The surface this nanobody covers on its target, a multi-ubiquitin domain-containing protein from Gammaproteobacteria, is made of a short strand, an acidic loop and one partly hydrophobic face of a helix, with the N-terminal region lying alongside. All structures and binding outcomes described here are computed predictions, and none is measured.

Target sequence: MQHEHGNKGQGAEHQPETKHIIVNARQKPFDGDRITYQQVVALAFPGDDNPEIIYTVSFVGPNILDGTLAEGQSVAIRNGMKFDVKKTNRS

Starting nanobody: QLQLVESGGGLVQAGGSMRLSCAASGSIEGSTMGWHRQAPGKQRELVAAILLSFTLYDDSVKGRFTISRDNTKNTVYLQMNSLKVEDTAVYYCARVLDGFSSSNAYWGQGTQVTVSS

This is the structural model for those sequences.
């Protein structure tokens, strides 16, 4: 009989599943059921730190309608979801 | 069940270097991983986070600390150079469940780093 150690005080049973998503035509592994706007932008442009840039995030995927992801939002992910991240300057 | 075990802490002189390790019991590829620290009498604060090739650092450690990982060993590292007395804290490894800096995370037990002048 195997005893669990170290994790008994953590929340409900939840093990993130690794999924493969596409961000600007590049496949990325991502663990979790949801991805945030900030995480998608980080995957698309990991070196950016320019506060003048506005990122537009759109997505498509199997059995979901096309959509957009705004700052502060997250979306449930599935294998094969495609994200398109574009930069614009503030007007 | 994911377990995180930190190691590598200890006593170091100011200006010195130290490398912390965080061994995970399972795969961390695709996970958002981070290092946080808590100095006596202060709130736990983000030090660094990593997601794939993206890295994020607190301003107080930029240029001195480097987060990295080895997916084949399920291990995250924090290389700390040019250490200062104010870096003294307990350092915690985290697998972050929301975004990059959320306290909604699986946490390790912590490893003490003490920087002496």
């Amino acid at each position: 009989m195997q005893h669990e150690h170290g994790n008994k005080g953590q929340g409900a049973e939840h093990q993130p599943e690794t999924k493969h998503i596409i961000v600007n035509a590049r496949q990325k592994p991502f663990d979790g059921d949801r991805i945030t706007y900030q995480q998608v932008v980080a995957l698309a442009f990991p070196g950016d730190d320019n506060p003048e840039i506005i990122y537009t995030v759109s997505f498509v995927g199997p059995n979901i309608l096309d959509g957009t992801l705004a700052e502060g939002q997250s979306v449930a992910i599935r294998n094969g979801m495609k994200f398109d991240v574009k930069k614009t300057n503030r007007s | 069940q994911l377990q995180l075990v930190e190691s590598g802490g200890g006593l170091v002189q100011a200006g010195g270097s130290m490398r912390l390790s965080c061994a995970a019991s399972g795969s961390i590829e695709g996970s958002t991983m981070g290092w946080h620290r808590q100095a006596p009498g202060k709130q736990r604060e983000l030090v660094a986070a990593i997601l794939l090739s993206f890295t994020l650092y607190d301003d107080s450690v930029k240029g001195r600390f480097t987060i990295s990982r080895d997916n084949t060993k399920n291990t995250v590292y924090l290389q700390m150079n040019s250490l200062k007395v104010e870096d003294t804290a307990v350092y915690y490894c985290a697998r972050v469940l929301d975004g990059f800096s959320s306290s909604n995370a699986y946490w390790g037990q912590g490893t003490q780093v003490t920087v002496s002048s």

At the start, the binder's CDR1 meets target Pro29 on the strand, Asp31 in the loop and Gln39 on the helix. CDR2 rests against a patch that includes target Phe30, Ala42 and Leu43, while CDR3 reaches target His14, Pro16, Asp31 and the helix. Every substitution is in the binder, and each variant is compared with the parent sequence, meaning the best design up to that point.

What does p.Glu29Asn/p.Ser31Thr do in CDR1?

Prediction: Predicted binding is far weaker. In the parent sequence, binder Glu29 lies against target Pro29 and binder Ser31 hydrogen-bonds to target Asp31. The variant cannot be placed reliably on the target, and neither substitution can be blamed alone.

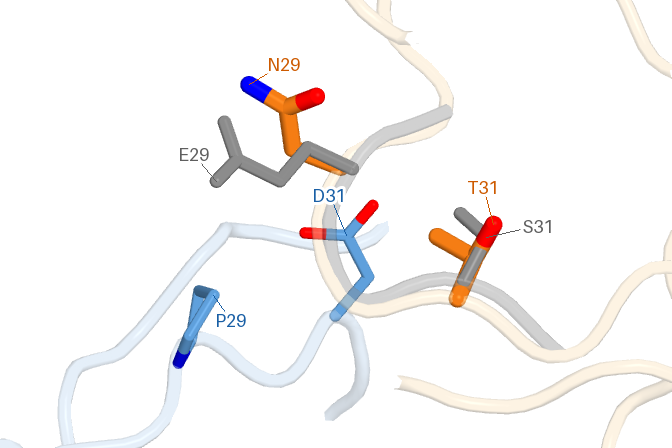
The p.Glu29Asn/p.Ser31Thr variant is laid onto the parent pose near target Pro29 and Asp31, with old side chains gray, new ones orange and target residues blue. The close-ups each come from a single predicted structure, whose polar contacts are dashed; the text counts only contacts that most of the models share.

How does p.Glu29Leu/p.Arg95Ile fare?

Prediction: It is a much poorer predicted binder, with no dependable binding geometry. Two charged residues become hydrophobic. Binder Arg95, in CDR3, contacts target Pro16 and forms a salt bridge with target Asp31. Isoleucine cannot make that bridge, which may be part of the cost.

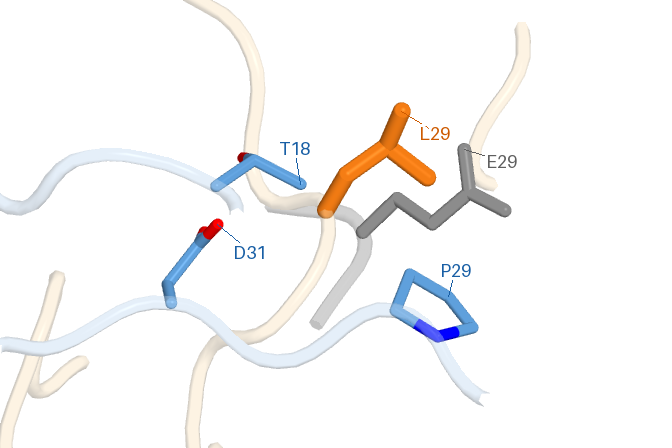
The p.Glu29Leu substitution is overlaid on the parent pose beside target Thr18, Pro29 and Asp31.

What about p.Glu29Arg on its own?

Prediction: This variant is far inferior by the score, and its placement is uncertain. The charge reversal or the longer side chain may be responsible, but binder Glu29's contact with target Pro29 does not explain so large an effect.

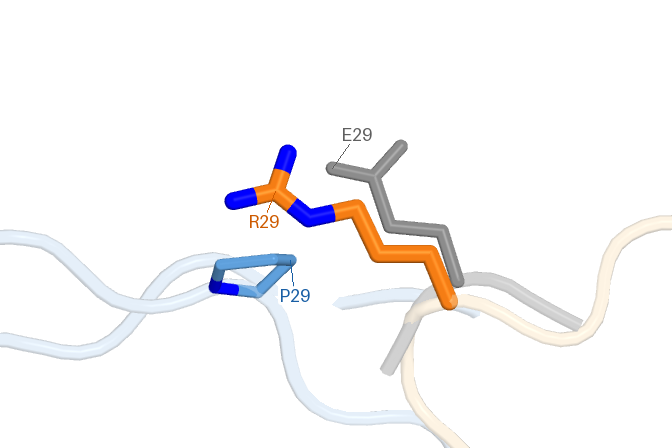
The p.Glu29Arg variant is superimposed on the parent pose next to target Pro29.

What follows from p.Gly30Tyr in CDR1?

Prediction: Predicted binding is far stronger, and this becomes the parent sequence. Binder Tyr30 keeps glycine's main-chain hydrogen bond to target Asp31 and adds a ring against target Pro29, a pairing that probably helps because aromatic faces suit proline. The nanobody also shifts: its Ser53 bonds to the backbone of target Gly47, and its Leu97 pairs with the backbone of target Asp33. Binder Glu29, Leu51 and Leu52 release target Pro29, Leu43 and Lys28, respectively.

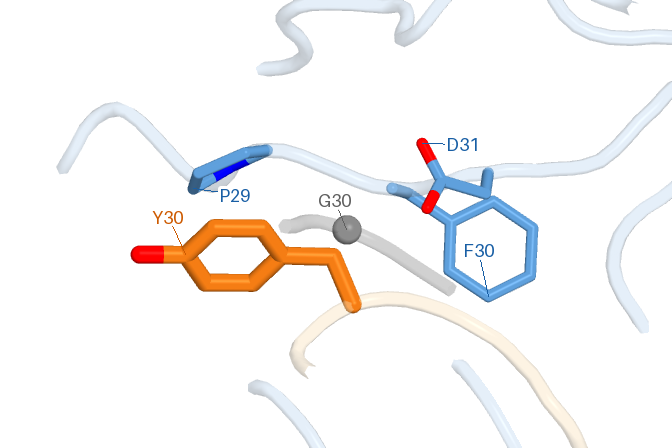
The p.Gly30Tyr substitution is shown with target Pro29, Phe30 and Asp31.

How does p.Phe54Tyr in CDR2 compare?

Prediction: It is about level by the score and is not kept. Binder Phe54 touches target Gln38 and Ala42, whereas tyrosine retains only Ala42. The added hydroxyl appears to find no partner.

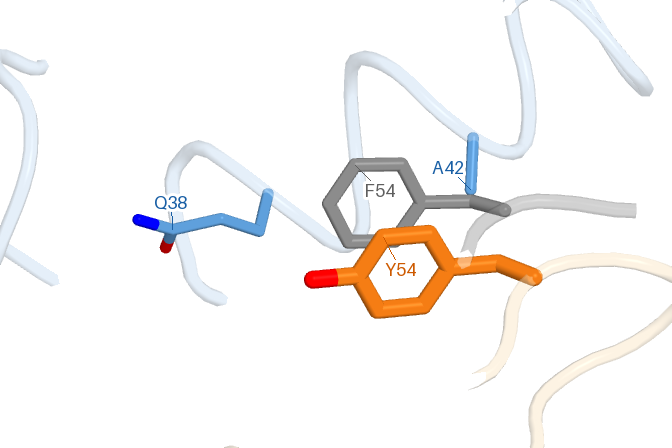
The p.Phe54Tyr substitution sits beside target Gln38 and Ala42.

What is the effect of p.Ser31His/p.Asp98Gln/p.Tyr106Phe?

Prediction: The variant is expected to be a much weaker binder, and no trustworthy complex emerges. It removes the hydroxyls of binder Ser31 and Tyr106, residues that bond to target Asp31 and the target His14 backbone, respectively. Replacing binder Asp98 might ease repulsion from target Asp33, but any such benefit is outweighed.

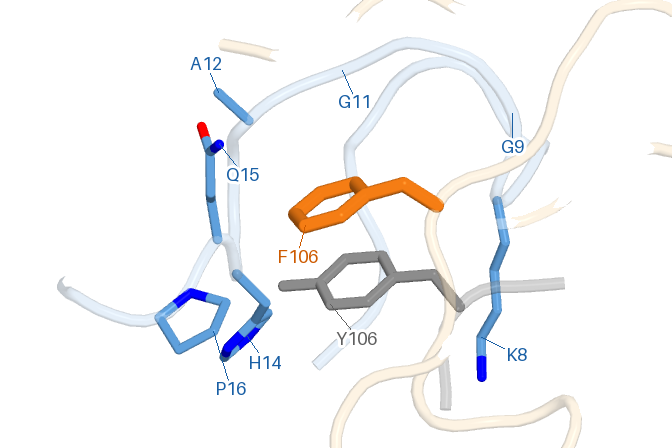
The p.Tyr106Phe substitution is drawn with target residues including His14, Gln15 and Pro16.

Where does p.Leu51Phe/p.Val96Ile stand?

Prediction: It is a better predicted binder, and both substitutions are carried forward. In CDR2, binder Leu51 reaches target Phe30 and Gln39, while phenylalanine also covers Ala42 and Leu43. Binder residue 96 only grazes target Asp31 either way, so fuller hydrophobic packing is a plausible reason, though this pair does not isolate it. Binder Gly99 also trades its bond to target Gln39 for one to the backbone of target Arg34.

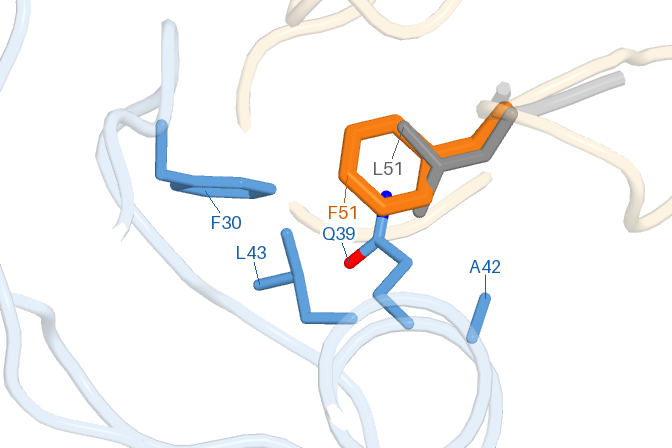
The p.Leu51Phe substitution faces target Phe30, Gln39, Ala42 and Leu43.

What happens with p.Phe100Met/p.Ala105Trp in CDR3?

Prediction: Predicted binding is much weaker. Binder Met100 lies against target Gln39 as phenylalanine does, and binder Trp105 brushes target Glu4 where alanine has no consistent partner. The nanobody moves, taking its Asp98 away from target Asp33, but these contacts leave the large drop unexplained.

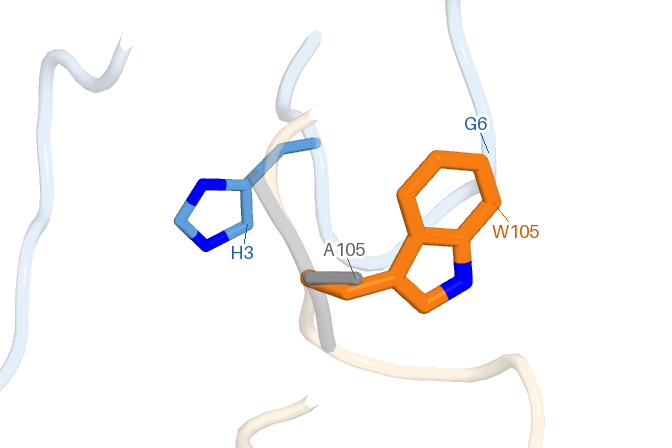
The p.Ala105Trp substitution appears with target His3 and Gly6.

How does the design respond to p.Asn104Arg?

Prediction: Predicted binding is essentially unchanged, so the parent sequence stays. Binder Asn104 in CDR3 hydrogen-bonds to target Asp33, and arginine turns that into a salt bridge. The cost of ordering and desolvating a long side chain may offset the attraction.

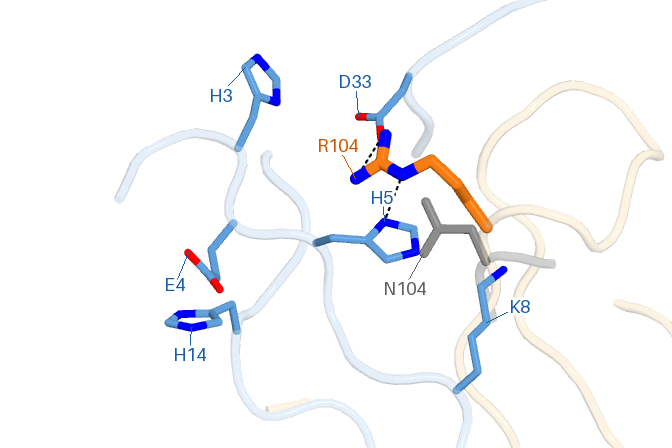
The p.Asn104Arg substitution is shown among target residues including Glu4, His14 and Asp33.

What comes of p.Phe51Gly/p.Arg95Glu?

Prediction: The variant is greatly inferior by the score and has no reliable placement. Glycine removes the binder ring that covers target Phe30 and the helix. Glutamate replaces the binder arginine resting on target Pro16 and would bring negative charge toward the acidic loop. Either could contribute.

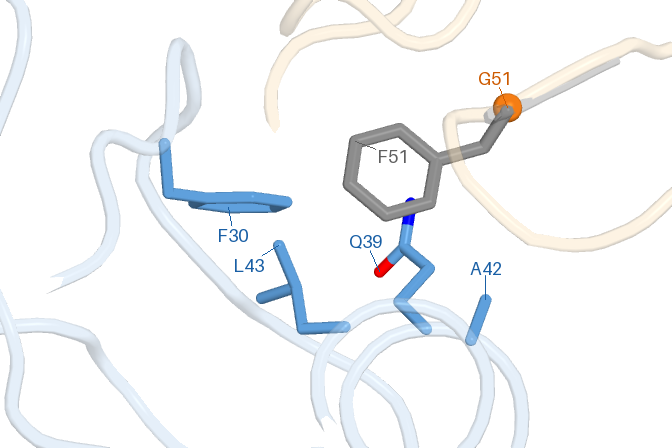
The p.Phe51Gly substitution is laid onto the parent pose with target Phe30, Gln39, Ala42 and Leu43.

How does p.Thr32Glu/p.Asp98Gly rank?

Prediction: It is a poorer predicted binder. Binder residue 32 still bonds to target Gln39, but binder Gly98 hardly reaches target Arg34, against which aspartate packs. Binder Gly99 loses its bond to that arginine, and binder Phe100 leaves target Gln39. New bonds from binder Leu2 and Arg95 to target Gln15 apparently do not compensate, nor does removing the like charge near target Asp33.

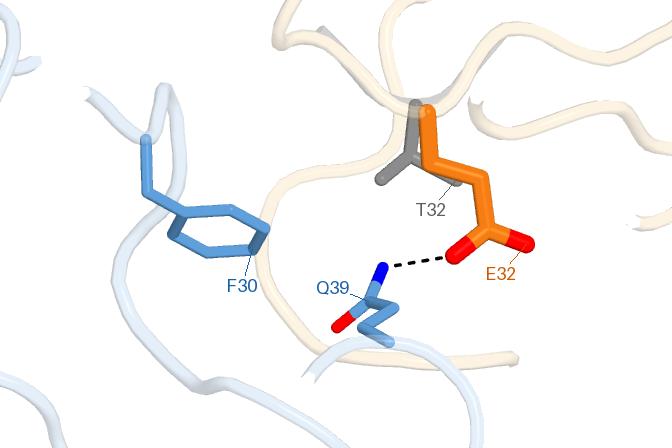
The p.Thr32Glu substitution is drawn next to target Phe30 and Gln39.

What does p.Phe51Met change?

Prediction: The variant is expected to be a weaker binder. Binder Met51 holds on to target Phe30 and Gln39 but misses Ala42 and Leu43. Since nothing else is substituted, this suggests that the patch prefers a broad ring to a slim, flexible chain.

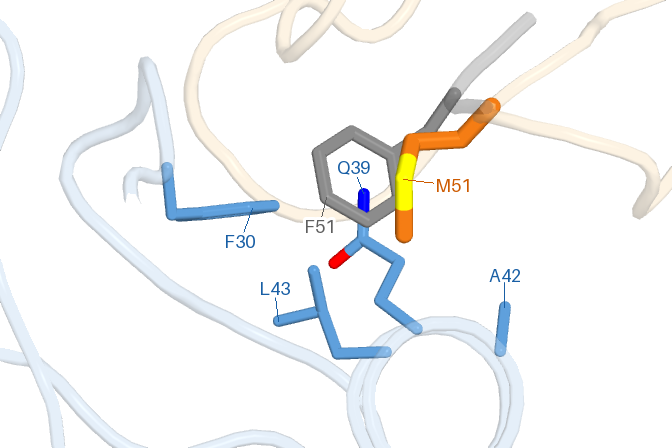
The p.Phe51Met substitution appears with target Phe30, Gln39, Ala42 and Leu43.

And p.Thr32Ala/p.Phe54Tyr?

Prediction: It is a comparable predicted binder and is not adopted. Binder Ala32 gives up threonine's hydrogen bond and only skims target Gln39, while either ring at binder position 54 meets target Gln38. The bond seems dispensable here, although the accompanying shift in pose could mask its loss.

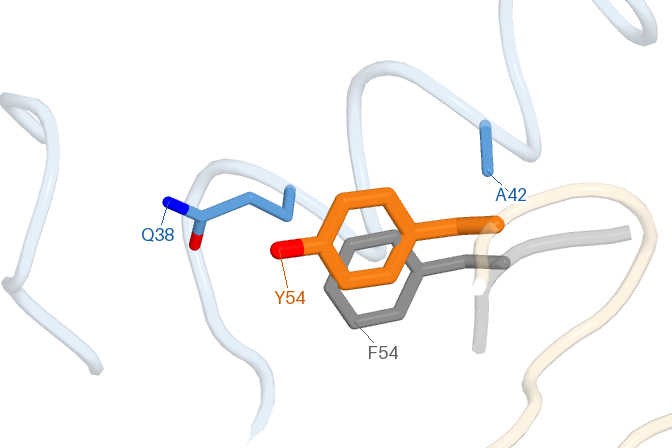
The p.Phe54Tyr substitution in this pair is shown with target Gln38 and Ala42.

What is the result of p.Arg95Asn/p.Gly99Asn?

Prediction: Predicted binding is weaker. Binder Asn95 loses arginine's contact with target Pro16 and finds no lasting replacement. Binder Asn99 bonds to target Ser74 in place of glycine's main-chain link to target Arg34. Both changes plausibly loosen CDR3.

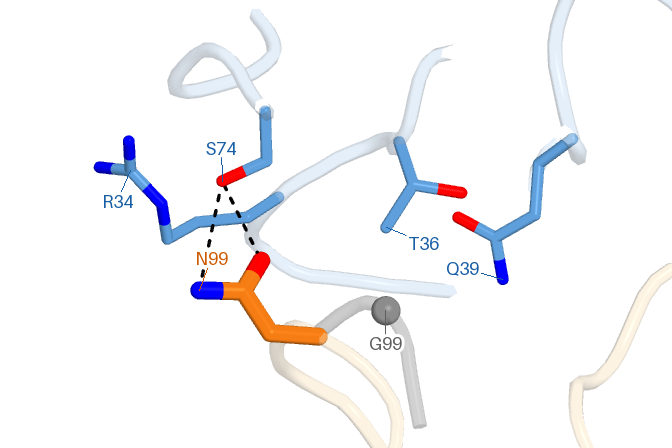
The p.Gly99Asn substitution is drawn with target Arg34, Thr36, Gln39 and Ser74.

How does p.Ser53His/p.Ile96Tyr/p.Leu97Asn perform?

Prediction: It is superior by the score, and all three substitutions enter the parent sequence. Binder Asn97 keeps leucine's main-chain bonds to target Asp33 and Arg34, and adds hydrogen bonding and packing with Asp33. An amide probably suits this acidic loop better than a hydrocarbon, but the credit cannot be divided. Binder His53 rests on target Gly47 instead of bonding to it, and binder residue 96 still only grazes target Asp31. The pose adjusts, and binder Asn104 lets go of target Asp33.

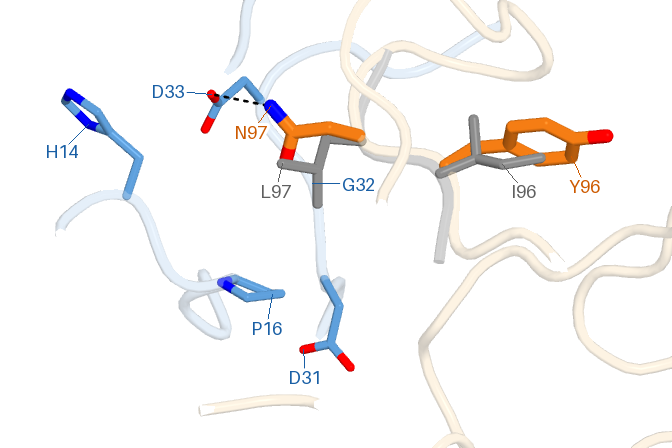
The p.Ile96Tyr/p.Leu97Asn substitutions are shown with target His14, Pro16, Asp31, Gly32 and Asp33.

What does p.Ser31Tyr do?

Prediction: It makes a far poorer predicted binder, without a credible docked arrangement. Binder Ser31 engages target Asp31 through both backbone and side chain. Tyrosine carries its hydroxyl much farther out and probably cannot fit, a reading consistent with the earlier variants containing threonine or histidine here.

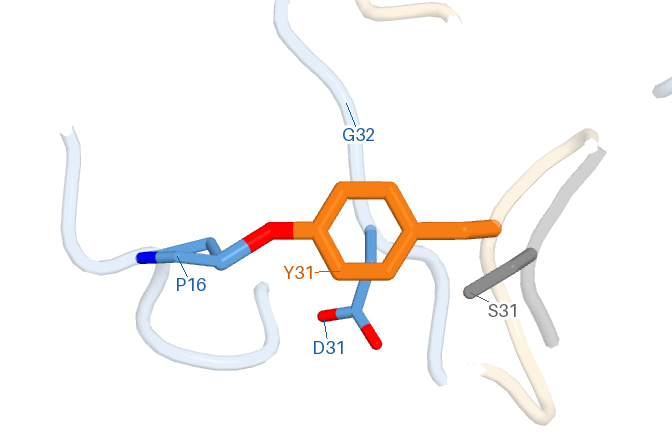
The p.Ser31Tyr substitution appears near target Pro16, Asp31 and Gly32.

Where does p.Phe54Thr/p.Arg95Glu/p.Gly99Arg land?

Prediction: Binding is expected to be far weaker, and the modelled complex is too uncertain to read. In the parent sequence, binder Phe54 meets target Gln38, binder Arg95 engages target Pro16 and Asp31, and binder Gly99 bonds to target Arg34. Charge repulsion near target Asp31 is one possible cause among several.

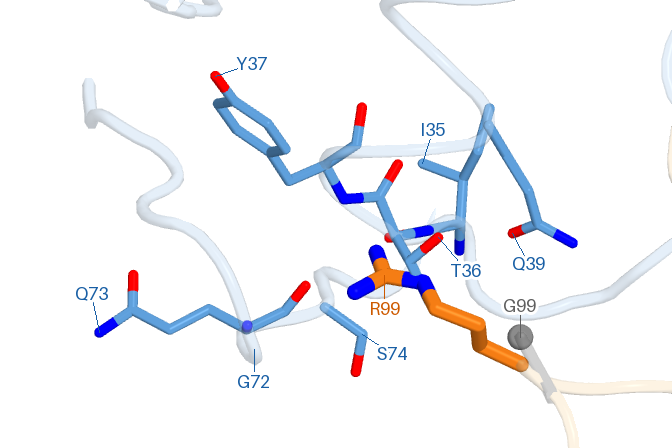
The p.Gly99Arg substitution is overlaid on the parent pose among target residues including Thr36, Gln39 and Ser74.

How does p.Gly99Tyr fare by itself?

Prediction: This variant is inferior by the score. Binder Tyr99 loses the main-chain bond to target Arg34 and only brushes target Thr36 and Gln39. As the nanobody shifts, its Phe100 leaves target Gln39, although its Leu2 and Arg95 gain bonds to target Gln15 and its Arg95 forms a salt bridge with target Asp31. Asparagine loses the same main-chain bond, so that link may depend on glycine's small size or flexibility.

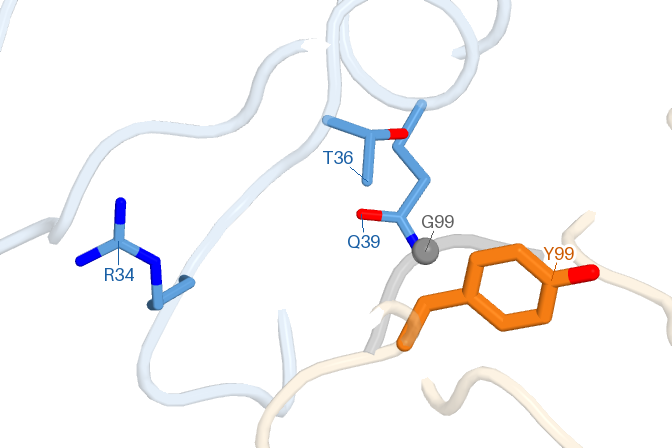
The p.Gly99Tyr substitution is shown beside target Arg34, Thr36 and Gln39.

What happens with p.Phe51Trp?

Prediction: Predicted binding is much weaker. Binder Trp51 touches the same target residues as phenylalanine, but the pose changes: binder Leu52 comes off target Ala42 and Leu43, and binder His53 off target Gly47. The larger ring may displace its CDR2 neighbors, at a cost that new contacts from binder Leu2, Tyr30 and Phe54 do not recover.

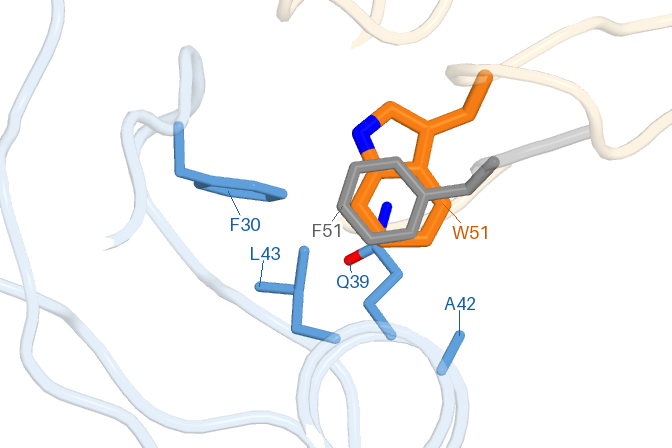
The p.Phe51Trp substitution faces target Phe30, Gln39, Ala42 and Leu43.

The best design overall carries p.Gly30Tyr/p.Leu51Phe/p.Ser53His/p.Val96Tyr/p.Leu97Asn relative to the start. It is a far better predicted binder than the starting nanobody, and its interface is modelled with confidence.

Its sequence: QLQLVESGGGLVQAGGSMRLSCAASGSIEYSTMGWHRQAPGKQRELVAAIFLHFTLYDDSVKGRFTISRDNTKNTVYLQMNSLKVEDTAVYYCARYNDGFSSSNAYWGQGTQVTVSS

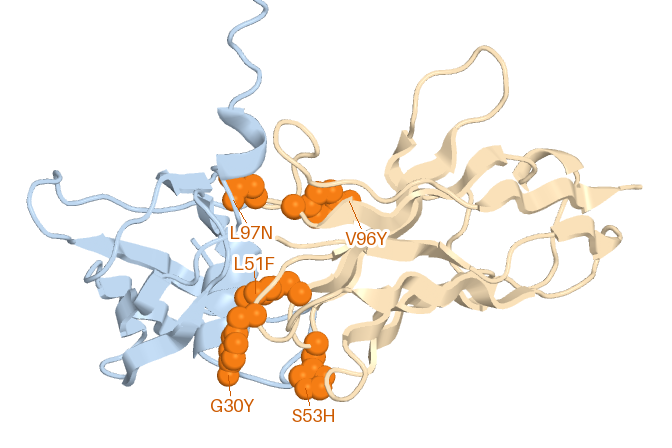
The whole final complex shows the target in pale blue and the binder in pale orange, with side chains that differ from the start as orange spheres.

What does this target want from a binder?

Along the strand, the predictions favor an aromatic ring at binder position 30 against target Pro29, followed by a small serine at 31 bonding to target Asp31. Over target Phe30 and the helix they favor phenylalanine at binder position 51, with Leu52 beside it. Methionine covers less of that patch, and tryptophan appears too large.

Along the acidic loop, the favored binder has Arg95 against target Pro16 and Asp31, Asn97 bonding to target Asp33, and Gly99 pairing with the backbone of target Arg34. The support for binder positions 95 and 97 comes only from combined substitutions. There seems to be more freedom at binder positions 32, 54 and 104, where alanine, tyrosine and arginine, respectively, are tolerated in the settings tried.

The predictions argue against larger side chains at binder positions 31 and 99, and every variant replacing binder Glu29 or Arg95 is inferior by the score, although Glu29 is varied only before Tyr30 is present. An added salt bridge or peripheral hydrogen bond is not enough in itself: the favored design preserves main-chain pairing with the target loop together with close packing against the helix.